Researcher: The target is a lysine decarboxylase from Chryseobacterium, possibly just one domain of it, and the binder is an 84-residue minibinder.

Target: MKPTREMRRLLLIGEFLAKKGFIVKNGGYRGLMEAVSKGAFQKGGIVLGYTCKSFGSTEGNAYLTENIVCENLFERLEKLISNTDVFIIQKGGVGTLSELFLALDSIRKLSKKERPRIYLIGEHWHKLKDILISFNLQNDVGLLKIVESLKKLKESL

Starting design: RRKRVLVFADDSDDPEHRKIFERLFDEFIEELRKEAKAGKLTAAVIARLFLKFERRFYKEMRKKQGDEEFSDELESIDFFEARQ

Computed backbone of the complex, before any changes:
Amino acid sequence: MKPTREMRRLLLIGEFLAKKGFIVKNGGYRGLMEAVSKGAFQKGGIVLGYTCKSFGSTEGNAYLTENIVCENLFERLEKLISNTDVFIIQKGGVGTLSELFLALDSIRKLSKKERPRIYLIGEHWHKLKDILISFNLQNDVGLLKIVESLKKLKESL
Amino acid sequence: RRKRVLVFADDSDDPEHRKIFERLFDEFIEELRKEAKAGKLTAAVIARLFLKFERRFYKEMRKKQGDEEFSDELESIDFFEARQ
């Protein structure tokens, strides 16, 4: 099976993060999570996957250096968000949005020194910012940085 | 200590998934407008409405994948696991 454009992008993100010395966290399963894991692992990076018993399998992909097994979805989300310095949100569906807003709610209560950076990759995220502004939630929008490309993401890290 | 980066990535640009997403997103926007009319939008309220939207989205995705699997008589893939 040939990699998709998104799988290739995630592979390249993983490679970059490992080369910069970051520890890479993700959901630990296959697909795009495996792609970012592979990219980081193949460049000697540390890759933490967060699998979940309630999903029916805790077998992580082959490129995790550590598989952190969580009891349920809430523990998994808590551990994914905790002790995280940078959030990188790839082109998203619904699950990414709910995780983003839970992270925002948690982060906005932190001091500026403790706040992680949140990067949203892709022009489509501007629709979300526009919606938040139209509902007068500009303070929450200020916690997000939209980058148009992988190149711009790399320049920002 | 070394900085940690969480990469959130989800699934493909599947056109059927996009149609389901767009419809449910419009319903989500309507819910947000109702909450705004009631005078209390916060990031927490938006997050809760997204969780409702997420549950509906995955429920429809699971039904759609099950229908496709029955149609093709292929093995079932746990949609939730395959997407995580």

How does the binder sit?

Modeller: All structures and effects here are computed, with none measured by experiment. The binder's first strand lies between two target strands, making backbone hydrogen bonds to I23 and K25 on one side and V86, I88 and Q90 on the other. Its first two helices cover a largely hydrophobic target surface that includes V94, L97, F101 and F135.

Researcher: What do A36N in the first helix and Y58N in the second do?

Modeller: Together they leave predicted binding about the same. A36 rests against target F135 and Y58 grazes target G95, while neither asparagine keeps a steady contact. Those small contacts appear dispensable, and the starting design stays.

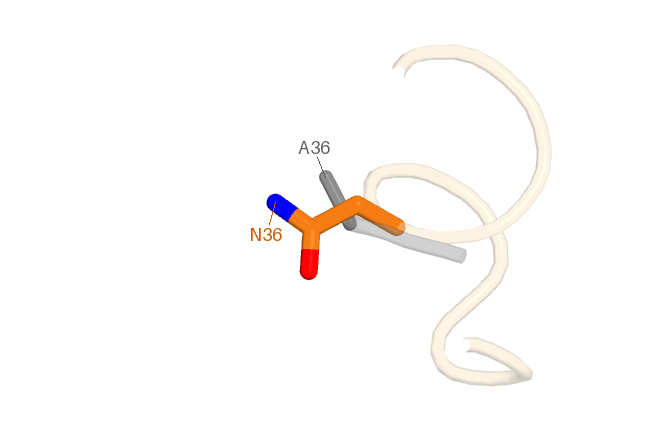
The A36N site, with the old binder overlaid on the new pose and no target residue near enough to draw; close-ups show old side chains in gray, new ones in orange and target residues in blue. In every panel, a dashed line is a polar contact in that particular model; the text follows the consensus of the predictions, so the two can differ.

Researcher: What about L6M, D10Q and F57A?

Modeller: Again, no real change in binding is predicted. On the strand, methionine keeps leucine's contacts with target K25, L80 and F87 and adds N26. In the following loop, glutamine trades aspartate's hydrogen bonds to target G93 and T96 for one to the V94 backbone. Alanine gives up F57's packing on target V94. Gains and losses may cancel, and none of these is kept.

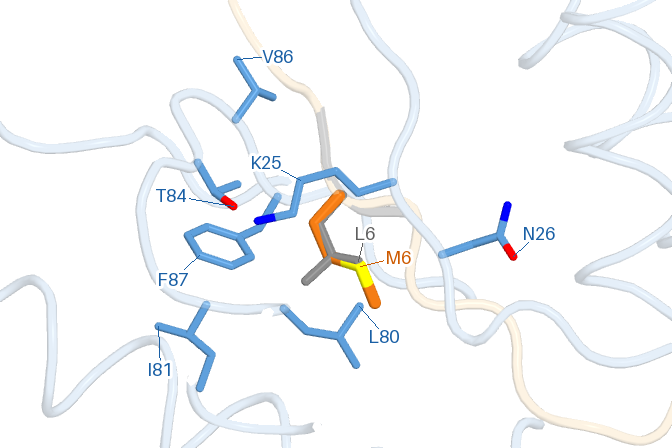
L6M among target residues including K25, N26, L80 and F87.

Researcher: And R1T alone?

Modeller: Predicted binding holds level. R1 forms a salt bridge with target D85, whereas threonine has no lasting contact. A charge pair at a chain end is often flexible and exposed to water, which could explain why it matters so little. R1 stays.

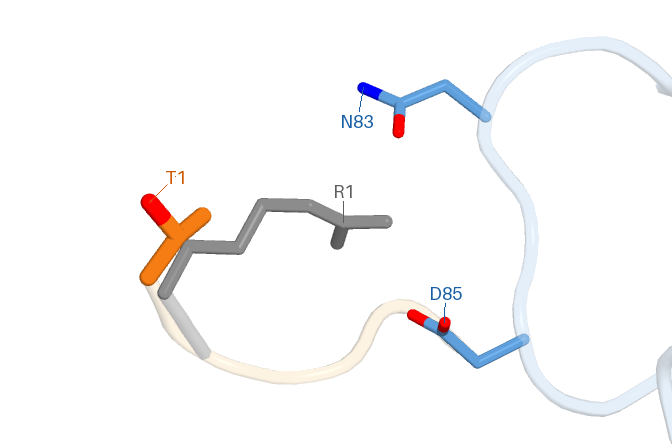
R1T near target N83 and D85.

Researcher: Suppose R1Q comes with F50Y.

Modeller: That design is expected to bind much like the start. The salt bridge to target D85 disappears again. In the second helix, tyrosine preserves phenylalanine's packing on target L97, S98 and F101 and adds a hydrogen bond to the S98 backbone. This brings no net benefit, so neither is adopted.

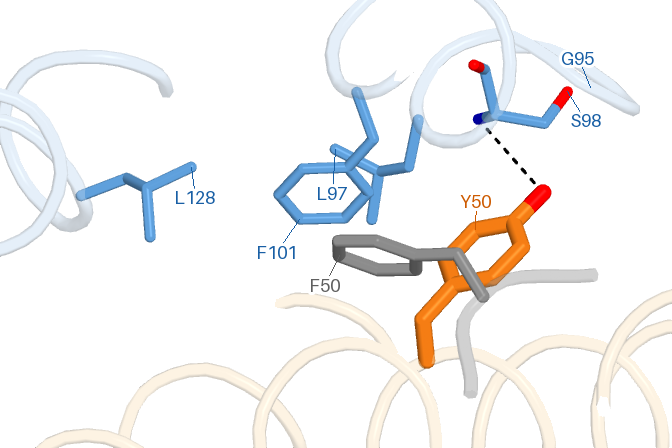
F50Y beside target L97, S98 and F101.

Researcher: How do R2M and V5L fare?

Modeller: They make little difference to predicted binding. Methionine loses R2's hydrogen bond to the target G21 backbone but still lies against I23. Leucine occupies valine's hydrophobic site among target L17, F22, V86 and I88, with the strand pairing intact. The pose shifts, and the starting design remains the best design so far.

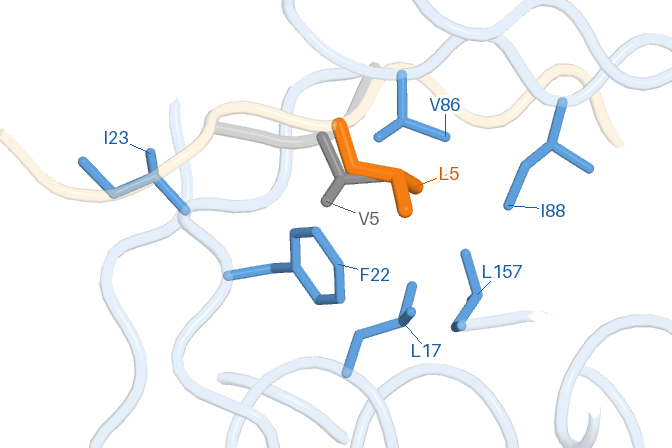
V5L with target L17, F22, V86 and I88.

Researcher: What happens with F8V and I46V?

Modeller: This pair is predicted to strengthen binding. F8 packs against target F87, I89 and E99; valine leaves F87, picks up T96 and retains the backbone bonds. Its branched side chain favors strands and may fit this space more comfortably. In the second helix, V46 meets target F101 just as isoleucine does. Neither can take sole credit, and both carry forward.

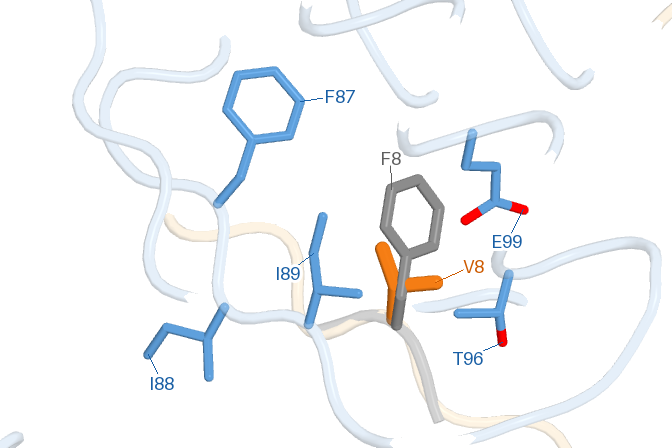
F8V near target F87, I89, T96 and E99.

Researcher: On that background, what about R1Q, A9K and E54Q?

Modeller: They are predicted to weaken binding, and no reliable pose emerges, so they are dropped. Beforehand, R1 pairs with target D85, A9 touches target L32, and E54 hydrogen-bonds to target S98. Since losing R1 is tolerated in earlier designs, suspicion falls on the other two. A long, charged lysine may suit alanine's hydrophobic spot poorly.

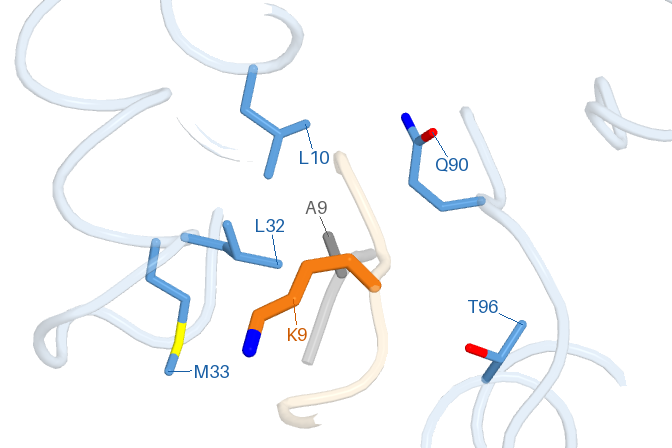
A9K with target L10, L32, M33, Q90 and T96.

Researcher: And F50Y paired with E54V?

Modeller: Weaker binding is predicted, and the pair is set aside. Tyrosine still packs on target L97, S98 and F101 and adds hydrogen bonds to V94 and S98. Valine keeps glutamate's contact with target V94 but cannot supply its hydrogen bond to S98. F50Y appears in an earlier neutral design, which points toward E54V, though the backgrounds differ.

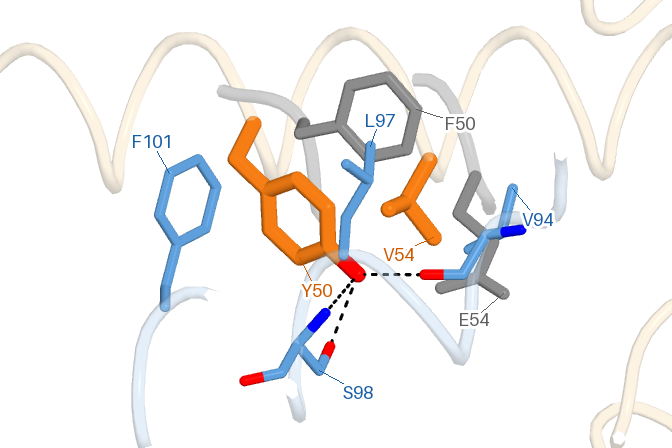
F50Y and E54V beside target V94, L97, S98 and F101, with the old binder overlaid on the new pose.

Researcher: What do V5P and L6R do?

Modeller: They are predicted to weaken binding sharply, leaving the binder's placement uncertain. V5 and L6 normally pair with the target strands on either side. Proline lacks the backbone NH needed for that pairing, and arginine would bring a positive charge near target K25, L80 and F87. Either could be responsible, and neither is kept.

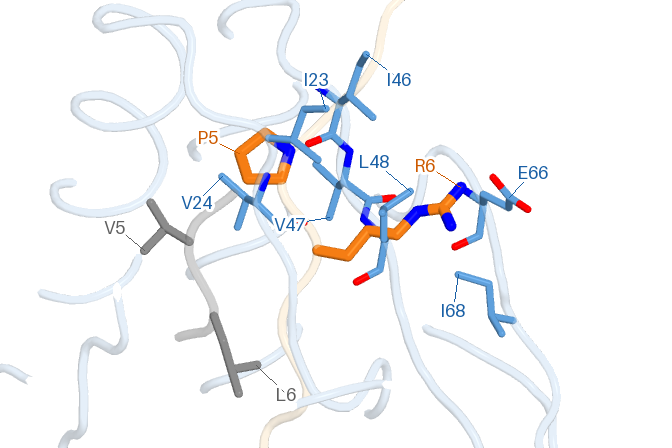
L6R and V5P, with the variant overlaid on the earlier design's pose and target residues including I23, V24, I46 and L48.

Researcher: How about V7A, D11E and L41Y?

Modeller: A large loss of binding is predicted, with no dependable pose, so these are discarded too. V7 packs on target V36, while in the loops D11 brushes target G31 and L32, and L41 meets target F135. Alanine might leave a cavity and favor the strand less, or tyrosine might crowd its neighbors, but the effects cannot be separated.

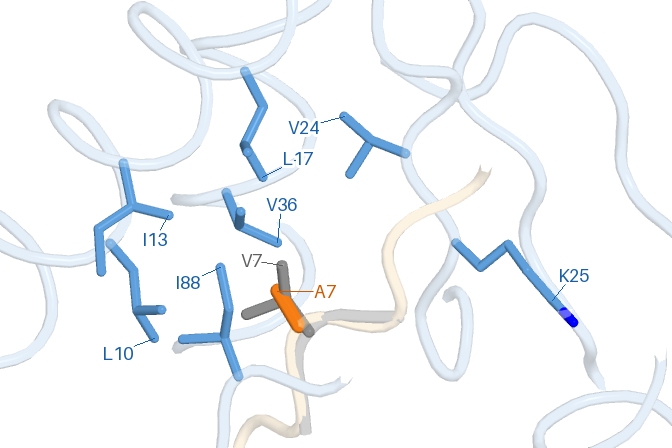
V7A amid target residues including L10, K25, V36 and I88.

Researcher: What if the strand takes R4E and V7L?

Modeller: The prediction is that they weaken binding. Glutamate keeps arginine's contacts and adds a salt bridge to target K25. Leucine extends valine's packing from target V36 to L10 and I88. These added contacts do not explain the loss, although leucine could be too bulky here. R4 and V7 remain.

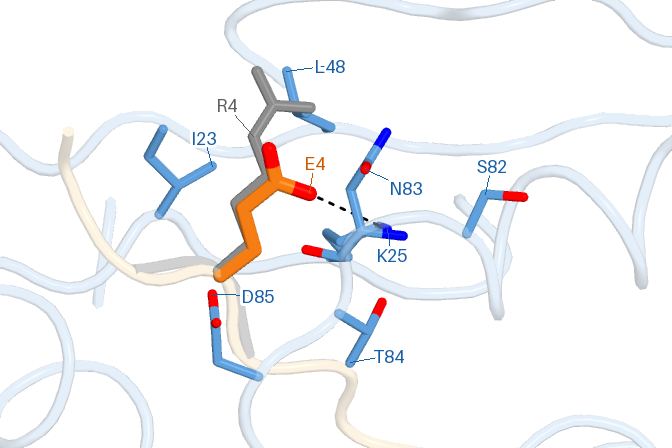
R4E near target I23, K25, N83 and D85.

Researcher: And A43I by itself?

Modeller: It is predicted to strengthen binding greatly. In the second helix, alanine reaches only target R108, whereas isoleucine packs against L104, D105, R108 and D140. Binder L51 also gains contact with target L102. The larger side chain probably fills spare room, lying against leucine and the carbon portions of the charged residues. This becomes the best design so far.

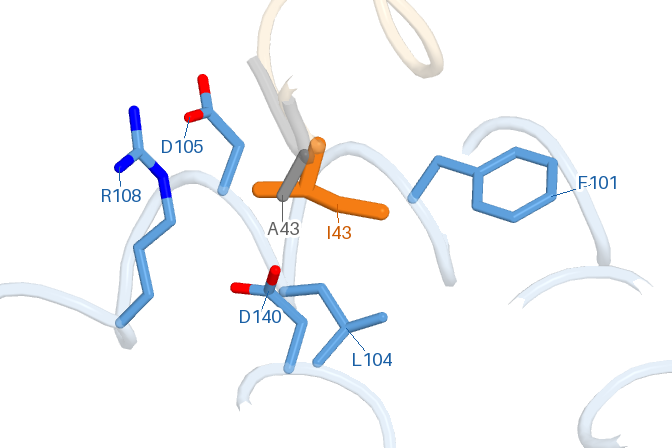
A43I with target F101, L104, D105, R108 and D140.

Researcher: From there, what about L6K, I43L and F57L?

Modeller: Predicted binding weakens severely, and no trustworthy pose is found. Lysine replaces the leucine beside target K25, L80 and F87, I43L reshapes the side chain against target L104 and R108, and F57L removes a ring from target V94. As with arginine, a positive charge at position 6 is a plausible cause, though unproven. All are dropped.

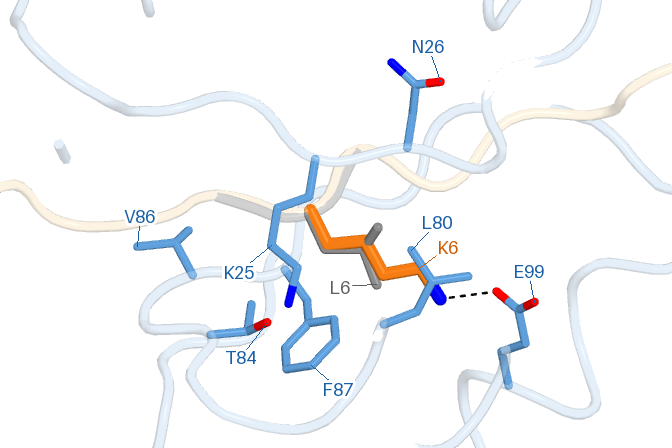
L6K near target K25, L80, F87 and E99.

Researcher: What comes of L6N, F50M and F80V?

Modeller: Together they are predicted to strengthen binding. Asparagine keeps the strand pairing and the contact with target F87, and replaces leucine's packing on target K25 and L80 with hydrogen bonds to the L80 backbone and E99. A small, neutral polar group may suit this partly polar site. Flexible methionine covers the same target residues as F50: V94, L97, S98 and F101. Binder F80 has no stable contact, and valine only skims target D105. All three carry forward, with their individual shares unknown.

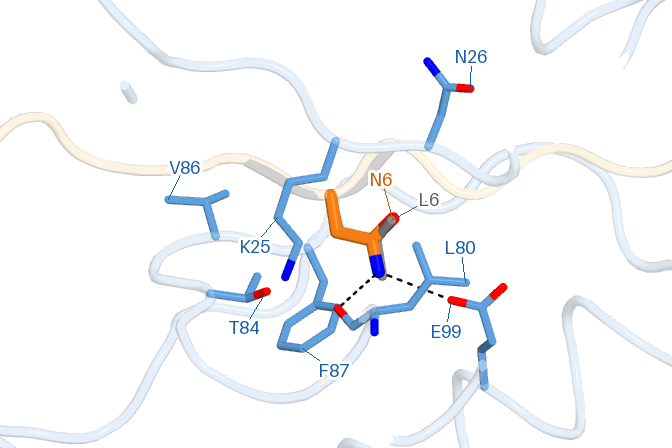
L6N among target residues including L80, V86, F87 and E99.

Researcher: And F28L with L74F?

Modeller: That combination is predicted to weaken binding markedly and is not kept. In the first helix, F28 packs against target F101, a contact that leucine loses. In the third, position 74 touches target L73 with either side chain. Binder M50 also loses contact with target V94 and S98, so removing the F28 ring may loosen the surrounding packing, though L74F could contribute.

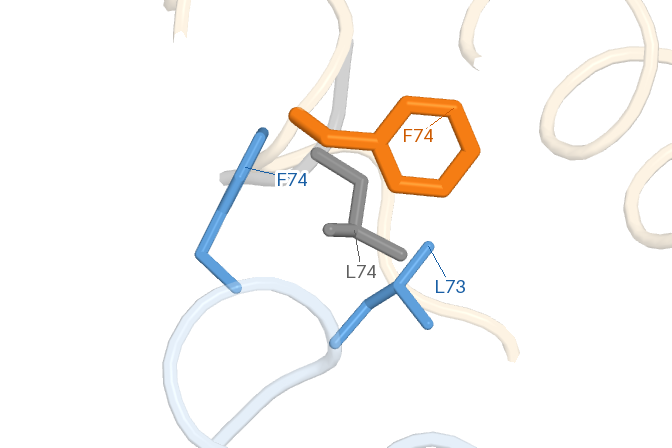
L74F beside target L73 and F74.

Researcher: Which design comes out best overall?

Modeller: The one carrying L6N, F8V, A43I, I46V, F50M and F80V. It has a confidently modelled interface and is predicted to bind far more strongly than the start.

Final design: RRKRVNVVADDSDDPEHRKIFERLFDEFIEELRKEAKAGKLTIAVVARLMLKFERRFYKEMRKKQGDEEFSDELESIDFVEARQ

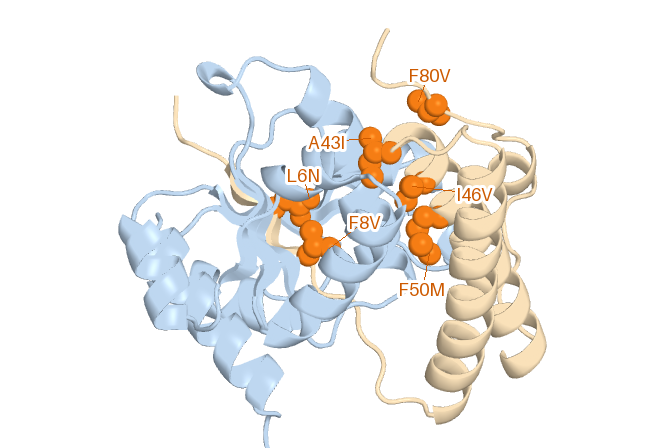
The whole final complex, with the target in pale blue, the binder in pale orange and side chains that differ from the start as orange spheres.

Researcher: So what does this target want from a binder?

Modeller: The predictions favor a strand, binder positions 3 to 8, hydrogen-bonded to both neighboring target strands. It does best with compact side chains: valines at 5, 7 and 8, and asparagine at 6 reaching target E99, followed by alanine at 9.

On the helices, they favor hydrophobic coverage of target V94, L97 and F101 by binder F21, F28, V46 and M50, with E54 hydrogen-bonding to target S98. The clearest single gain is isoleucine at 43, against target L104 and R108.

Proline in the strand, positive charge at 6 or 9, resizing V7, and replacing F28 or E54 all look best avoided, although each appears only alongside other substitutions. Extra salt bridges and hydrogen bonds do not reliably improve predicted binding, and a close fit seems to matter more.